Mutating an antibody Fv against a DUF3006 domain-containing protein

The target was a DUF3006 domain-containing protein from Bacillota.

Target sequence: MKTVSIDRFEGKYAVCEDKDGGLFGIESAELPEGAKEGTVLQIDDTEGILQIDQQETDRRRKQNARLQNDVFSR

Starting Fv, with heavy chain (HC) and light chain (LC) each numbered sequentially: VH: EVQLVQSGAEVKKPGSSVKVSCKASGGTFSQDAFSWVRQAPGQGLEWMGVIMLIFGTINYAQKFQGRVTITADESTSTAYMELSSLRSEDTAVYYCARGENGRLSFDYWGQGTLVTVSS VL: NFMLTQPHSVSESPGKTVTISCTRSSGNIGNRLVQWYQQRPGSAPTTVIYENDKRPSGVPDRFSGSIDSSSNSASLTISGLKTEDEADYYCQSYLSFLNIVVFGGGTKLTVL

The two are predicted to dock like this:
């Protein structure tokens, strides 16, 4: 299982970032419904399955919001 | 219009290596994907691997992992496939195929390169 | 990962219509993920359908592609068959998130 996140969309693909900061493309037609910028995806390389990790997506969004509040509330 | 022109036929002995070239013209080489696909006599198409120039990434089919090396030279717009430790089962026509903008759908194919492995 | 299964051969008479199936073993056949290639004897493959149902420039409109999500399959349909359509046909799909390409086993079309 690999965890990646969508950085941005360019043409027919989503530019995704892996854990090491490496960029690669996933074609938009392969994305699960609801995937957008900031969505975290799980890749099952054994079964060839791509799924949204909604828990990790939400966790990162909460952490980013918390960090922004800490910076600006000071 | 894109053209893919491959190097000529080769006859090789078992245990040796072969390097096939695929020169691309008429496209945006540095933004494309180049796959290598082979076809043994009377058999179907067999994907070997891809170089994704737009992302600088390479992947090989598991069957060829450790024996195949795919490279590219952007200055000459040429992709290469090298297959080592050749066996008689590697006798095939080797094709390069292009995917525009890093796509894994192929819009253009090279003419093919026959590699014959015989003792 | 997944396999694409095609019939080994099909045959039909000139002027008739033939359909070649391509069934995906696991995962979804998907939107815009299937290509079809024609290979005449002694020649390199050429693309006749991409993204399930699109034709490259120069491919006659008697070539059409479709998918059926319920059977997890794609189809290439050739109407008004001509003797020049006699060739091997391969379906192809991929997993871009793994940079993997999969071909079907190929179908020999005979035009009798």

All structures and outcomes described here came from a computational model and were not verified by experiment.

1. HC F55L, in CDR-H2, gave a predicted loss against the starting design. The phenylalanine had rested against target Y13, F24 and G25, a patch where aromatic side chains and a glycine offer good surfaces for a flat ring. With leucine, the model could not place the binder reliably, so no new contacts could be read. Leucine is also hydrophobic, but it is smaller and branched, which suggested that the patch needed the ring's size or shape. The starting design remained the current lead.

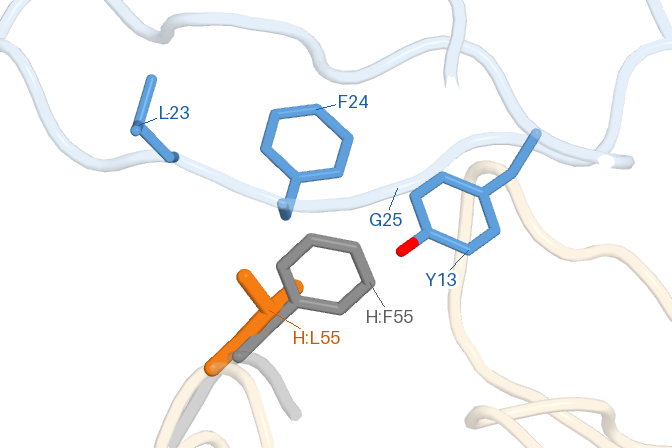
HC F55L near target Y13, L23, F24 and G25, with the variant laid onto the earlier design's pose, the old side chain in gray, the new one in orange and target residues in blue. In every panel, a dashed line is a polar contact in that particular model; some don't hold up in repeat predictions, and the text doesn't count them.

2. LC F97R, in CDR-L3, produced a large predicted loss. LC F97 had nestled among target I26, E30, I43, G48, I49 and L50, a mostly nonpolar group, whereas the arginine variant had no dependable binding arrangement. Burying a charge among isoleucines and leucines means stripping away its water with little in return, which probably contributed to the loss.

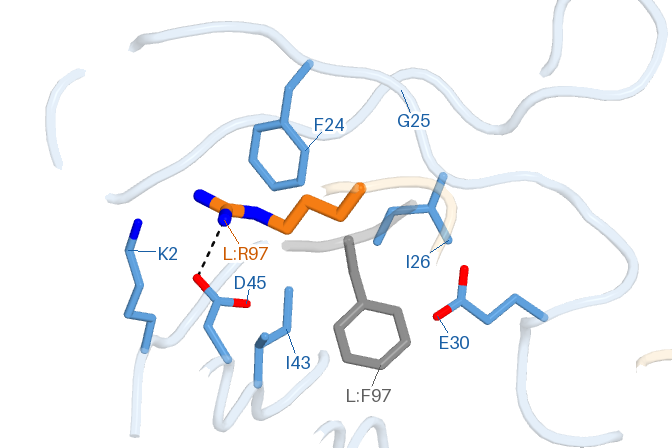
LC F97R, shown with target K2, F24, G25, I26, E30, I43 and D45.

3. With LC F97M, the predicted loss was also large. Once more the model could not settle on how the two proteins met, leaving it unclear whether methionine reached the hydrophobic patch around target I26, I43 and L50. Since methionine is uncharged and nonpolar, charge alone could not account for both results at this position. The likelier common cause was removal of a broad, rigid ring that a flexible chain could not replace.

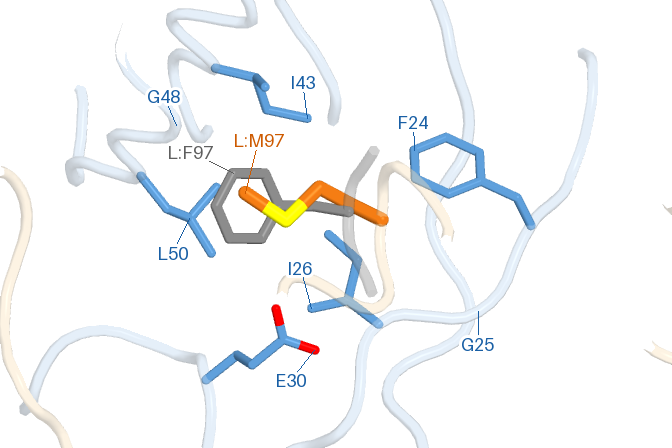
LC F97M, shown with target F24, G25, I26, E30, I43, G48 and L50.

4. HC I54L, in CDR-H2, left the prediction essentially unchanged. Although this position adjoined HC F55, neither isoleucine nor leucine made lasting contact with the target, and the swap preserved both size and hydrophobicity. Elsewhere, LC L98 lost its contact with target I43 at no evident cost. The mutation was not carried forward.

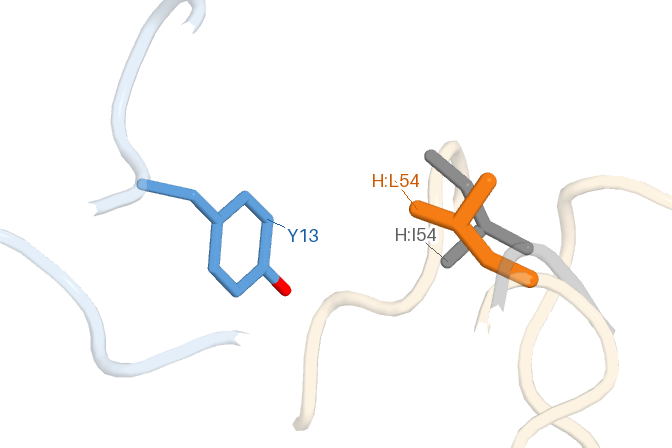
HC I54L, shown with target Y13.

5. LC L33S, in CDR-L1, brought a predicted gain. The leucine had lain against target A29 and E30, in a helix, while the serine made no persistent contact. The hydrogen bond from LC N1 to the backbone of target D45 also disappeared, as did the contacts of LC L95 with target G48 and LC L98 with target I43. These losses did not explain the gain. One possibility was that a small polar residue left more room and better hydration for the acidic target E30. This variant became the current lead.

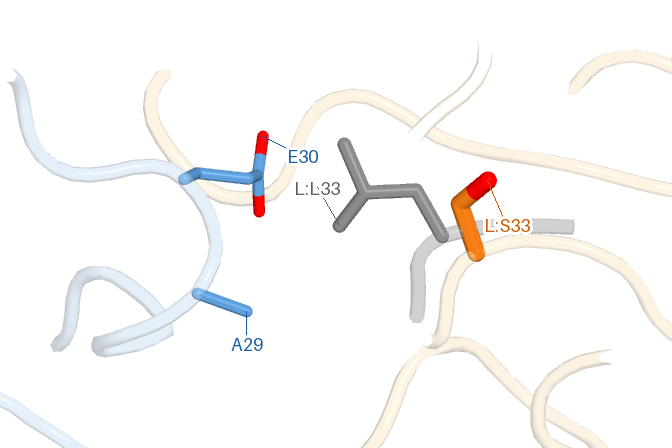
LC L33S, shown with target A29 and E30.

6. LC L95R, in CDR-L3, resulted in a predicted loss against the current lead. The leucine had only grazed target E30 and G48. Arginine formed a salt bridge with target E30, while HC R103 stopped packing against target E27. An exposed salt bridge often yields little, because both partners are already well solvated, and this one may also have disturbed the way neighboring CDR-L3 residues held the same glutamate. Leucine was retained.

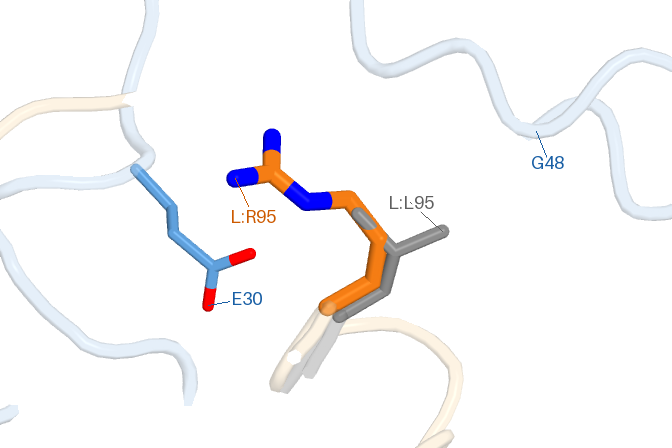
LC L95R, shown with target E30 and G48.

7. For LC Y94M, also in CDR-L3, the outcome was a predicted loss. The tyrosine had both leaned on target E27 and hydrogen-bonded to it, whereas methionine merely brushed target E27 and E30. A new hydrogen bond from the backbone of HC L104 to target E27 did not make up the difference. Methionine has neither a hydroxyl to donate to a carboxylate nor a ring to hold such a group in place, which plausibly explained the loss.

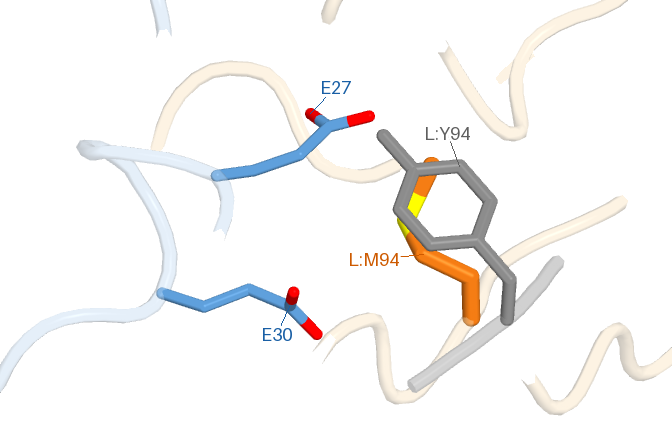
LC Y94M, shown with target E27 and E30.

8. HC F106L, in CDR-H3, made no appreciable difference to the prediction. Neither side chain engaged the target consistently, though contacts shifted elsewhere. LC N1 gained a backbone-to-backbone hydrogen bond with target T46, and LC L95 settled against target G48. Meanwhile HC R103 lost its packing with target E27, and LC K54 was no longer close to target K12. These shifts either cancelled out or mattered little, and the current lead stayed as it was.

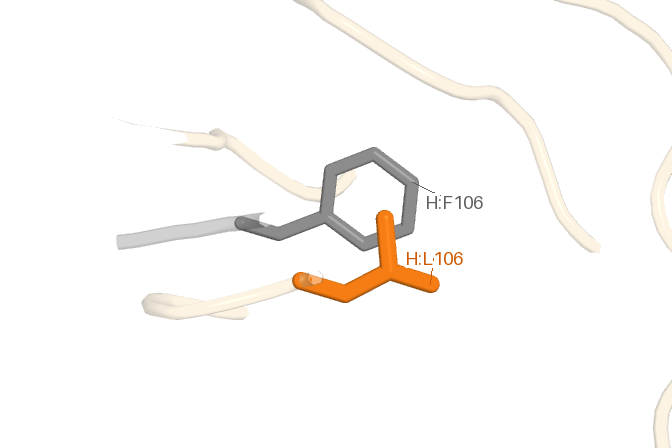
HC F106L, with no target residue close enough to be drawn.

9. LC Y94N led to a large predicted loss. Tyrosine's hydrogen bond and packing with target E27 gave way to glancing contact with target E27 and E30, and the backbone of HC L104 again picked up a hydrogen bond to target E27. Asparagine can donate hydrogen bonds, but it is much shorter than tyrosine. Together with the methionine variant, this suggested that the position needed both reach and a donor, and that asparagine may have fared worse because it also gave up more nonpolar bulk.

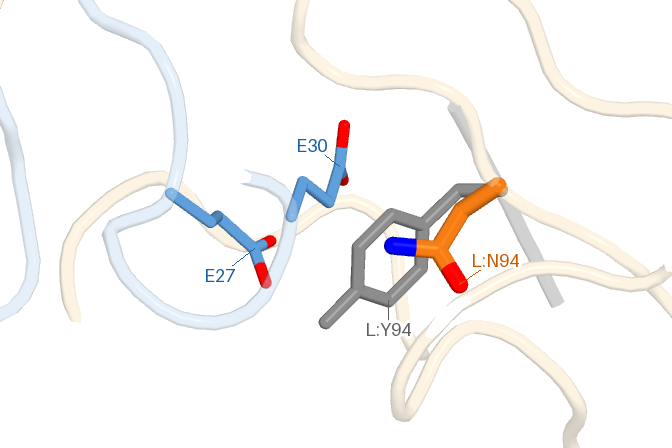
LC Y94N, shown with target E27 and E30.

10. LC K54Q, in CDR-L2, was predicted to be neutral. The lysine had sat near target K12, placing two positive charges close together, and glutamine removed that pairing without forming a regular contact of its own. Flexible lysines at a surface can move apart and are screened by water, so there may have been little repulsion to relieve. The mutation was not kept.

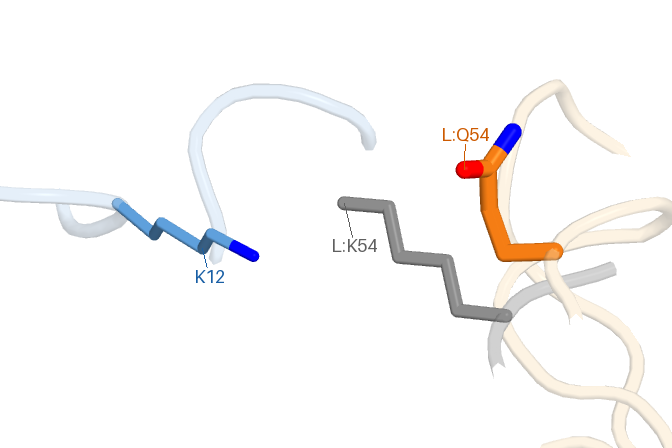
LC K54Q, shown with target K12.

11. HC F55L, now in a design carrying LC L33S, returned a predicted loss. In the current lead, phenylalanine covered target F24 and G25, while leucine met target Y13 instead. The surrounding interface rearranged: HC M52 reached target Y13, HC T57 reached target F24, and the backbone of LC F97 hydrogen-bonded to target E30. However, HC R103 lost its packing and salt bridge with target E27, and LC E51 lost its salt bridge with target K12. The new contacts apparently could not compensate for the missing ring and the changes that came with it.

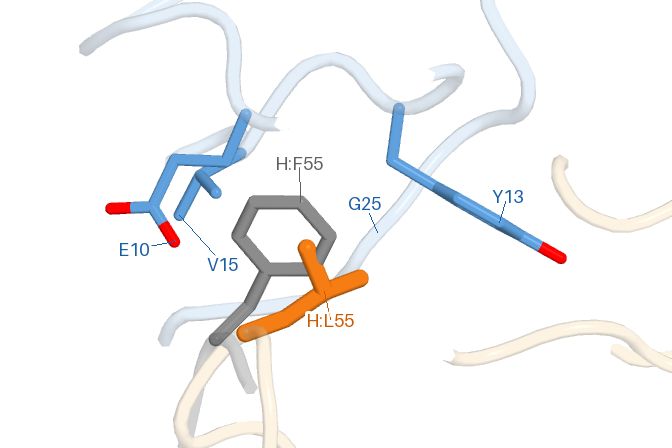
HC F55L near target E10, Y13, V15 and G25, with the old binder laid onto the new pose.

12. From LC S96T, in CDR-L3, came a predicted gain. Serine had touched target E27 and hydrogen-bonded to its backbone, while holding target E30 through both side-chain and backbone hydrogen bonds. Threonine preserved all of this and added packing against target Y13 and E30. The backbone of LC F97 also gained a hydrogen bond to target E30, although HC R103 lost its packing and salt bridge with target E27. Threonine keeps serine's hydroxyl and adds a methyl group, which probably filled spare room and steadied the loop. The variant, carrying LC L33S and S96T, became the current lead.

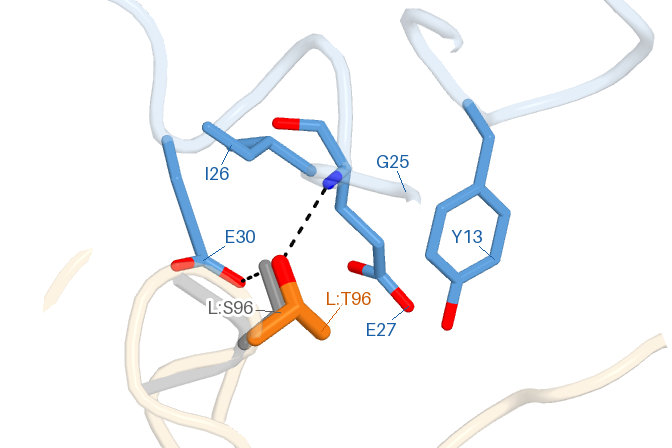
LC S96T, shown with target Y13, G25, I26, E27 and E30.

13. LC T96L caused a large predicted loss. Threonine had fitted against target Y13, E27 and E30, with hydrogen bonds to both glutamate residues, but the leucine variant could not be positioned with any certainty. Leucine lacks the hydroxyl shared by serine and threonine and is bulkier than either. It probably broke the side-chain hydrogen bonds and crowded a closely fitted polar site. Threonine stayed.

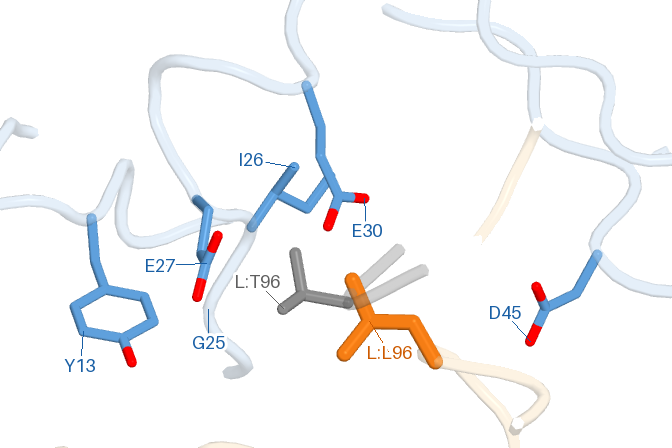
LC T96L, shown with target Y13, G25, I26, E27, E30 and D45.

14. LC N99L, in CDR-L3, yielded a predicted gain. Neither asparagine nor leucine was in sustained contact with the target, so the contacts offered no explanation. An indirect effect on the shape of the loop bearing LC Y94, T96 and F97 was possible, but remained a conjecture. The mutation joined LC L33S and S96T in the current lead.

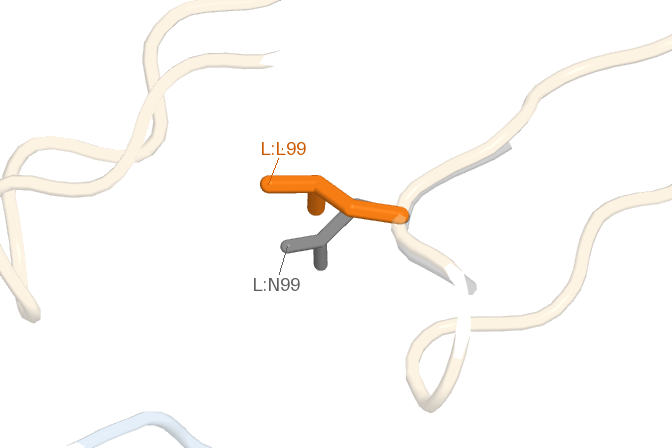
LC N99L, with no target residue close enough to be drawn.

15. When HC F55L was made alongside LC L33S, S96T and N99L, the predicted loss was large. The phenylalanine by now spanned target Y13, V15, F24 and G25. Leucine kept only the contact with target F24, and HC R103 also ceased to lie against target K12. This mutation had thus lost in three different backgrounds, most heavily here, perhaps because the ring covered more of the patch in this design. Phenylalanine was retained.

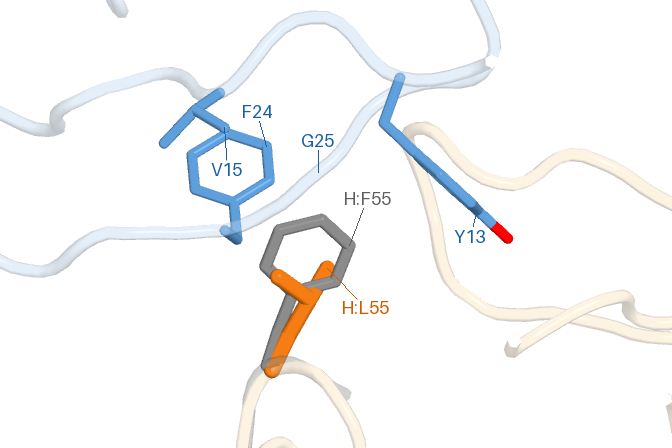
HC F55L, shown with target Y13, V15, F24 and G25.

16. LC N31K, in CDR-L1, showed neither a predicted gain nor a predicted loss. Asparagine had made no stable contact, and the longer lysine just skimmed target A29. It formed no salt bridge with target E27 or E30, suggesting that positive charge added at the edge of this acidic stretch did little by itself. The current lead was unchanged.

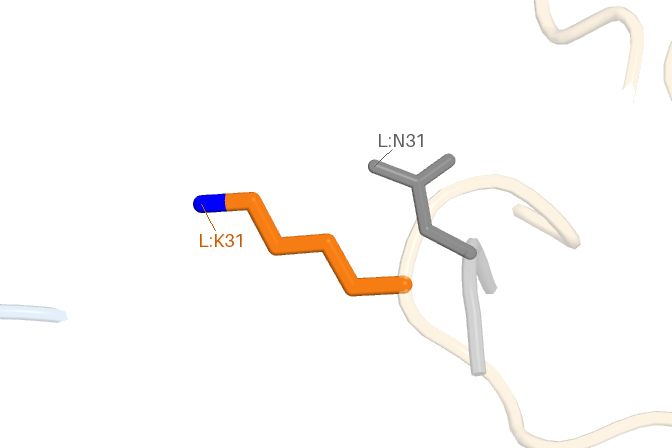
LC N31K, with no target residue close enough to be drawn.

17. LC F97Y registered a predicted loss. Tyrosine kept phenylalanine's contacts with target I26, I43, G48 and L50, added packing against target E30, and hydrogen-bonded to the backbone of target G48. It gave up the contact with target I49 and the backbone hydrogen bond to target E30. Elsewhere, the backbone of HC R103 bonded to target Y13, and LC L98 touched target I43. Accommodating a hydroxyl in this nonpolar patch may have cost more than the new bonds repaid. The loss was milder than those seen with arginine and methionine in the starting design, consistent with the ring itself being valuable.

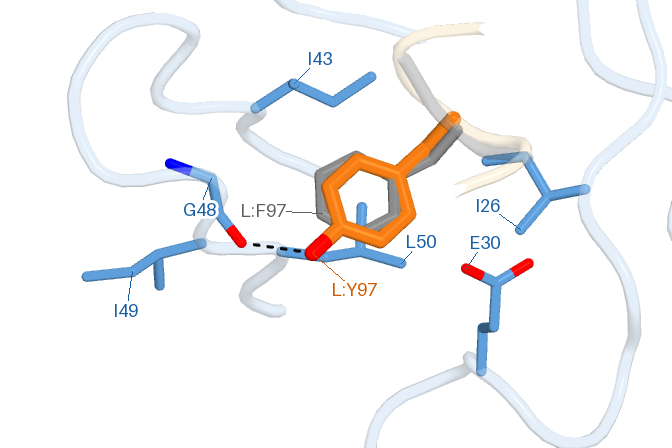
LC F97Y, shown with target I26, E30, I43, G48, I49 and L50.

18. After HC E100L, in CDR-H3, the prediction stayed about level. Neither glutamate nor leucine held a contact with the target, which was probably why even exchanging a charged side chain for a hydrophobic one had so little effect. The mutation was not adopted.

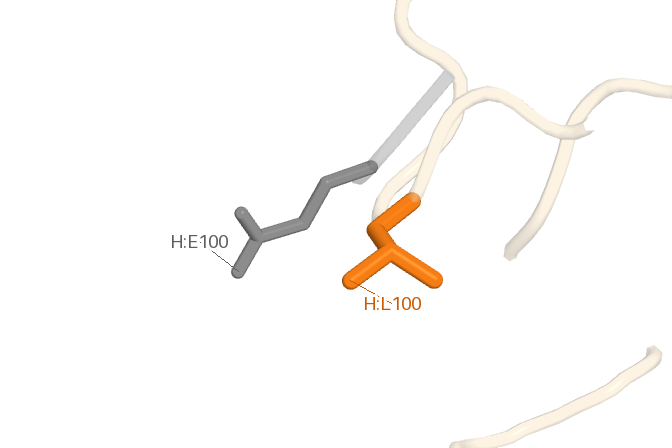
HC E100L, with no target residue close enough to be drawn.

The best design overall was variant 14, carrying LC L33S, S96T and N99L with an unchanged HC. It represented a large predicted gain over the starting design, and its interface was modelled with moderate confidence.

Final sequence: VH: EVQLVQSGAEVKKPGSSVKVSCKASGGTFSQDAFSWVRQAPGQGLEWMGVIMLIFGTINYAQKFQGRVTITADESTSTAYMELSSLRSEDTAVYYCARGENGRLSFDYWGQGTLVTVSS VL: NFMLTQPHSVSESPGKTVTISCTRSSGNIGNRSVQWYQQRPGSAPTTVIYENDKRPSGVPDRFSGSIDSSSNSASLTISGLKTEDEADYYCQSYLTFLLIVVFGGGTKLTVL

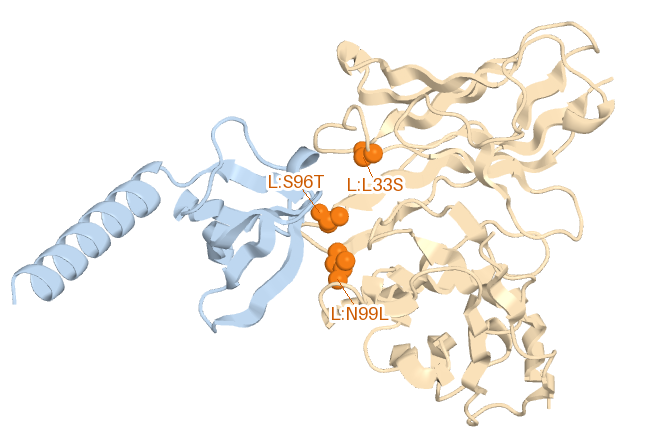
The whole final complex, with the target in pale blue, the binder in pale orange and the side chains that differ from the start as orange spheres.

Against this target, the predictions favored two phenylalanine anchors with a set of hydrogen bonds to the target's glutamates. LC F97 covered the hydrophobic patch of target I26, I43, G48, I49 and L50, and HC F55 covered target Y13, V15, F24 and G25. Target E27 and E30 were best served by neutral, well-placed donors: the long reach of tyrosine at LC 94, a small hydroxyl-bearing residue at LC 96, preferably threonine, and the CDR-L3 backbone. A small polar serine was preferred to leucine at LC 33, and leucine to asparagine at LC 99, although neither preferred residue held the target directly. HC M52 and G102 at target Y13, HC R103 at target K12 and LC L98 at target D45 completed the interface, but their preferences were not tested.

The predictions argued against replacing the rings at HC 55, LC 94 or LC 97 with nonaromatic side chains, adding a hydroxyl to LC F97, or putting a bulky nonpolar residue at LC 96. They also gave no reward for adjusting charge: the changes at LC 31, LC 54 and HC 100 were neutral, and arginine at LC 95 was a predicted loss despite its salt bridge. What they favored was keeping the aromatic anchors and hydrogen bonds intact while refining the residues around them.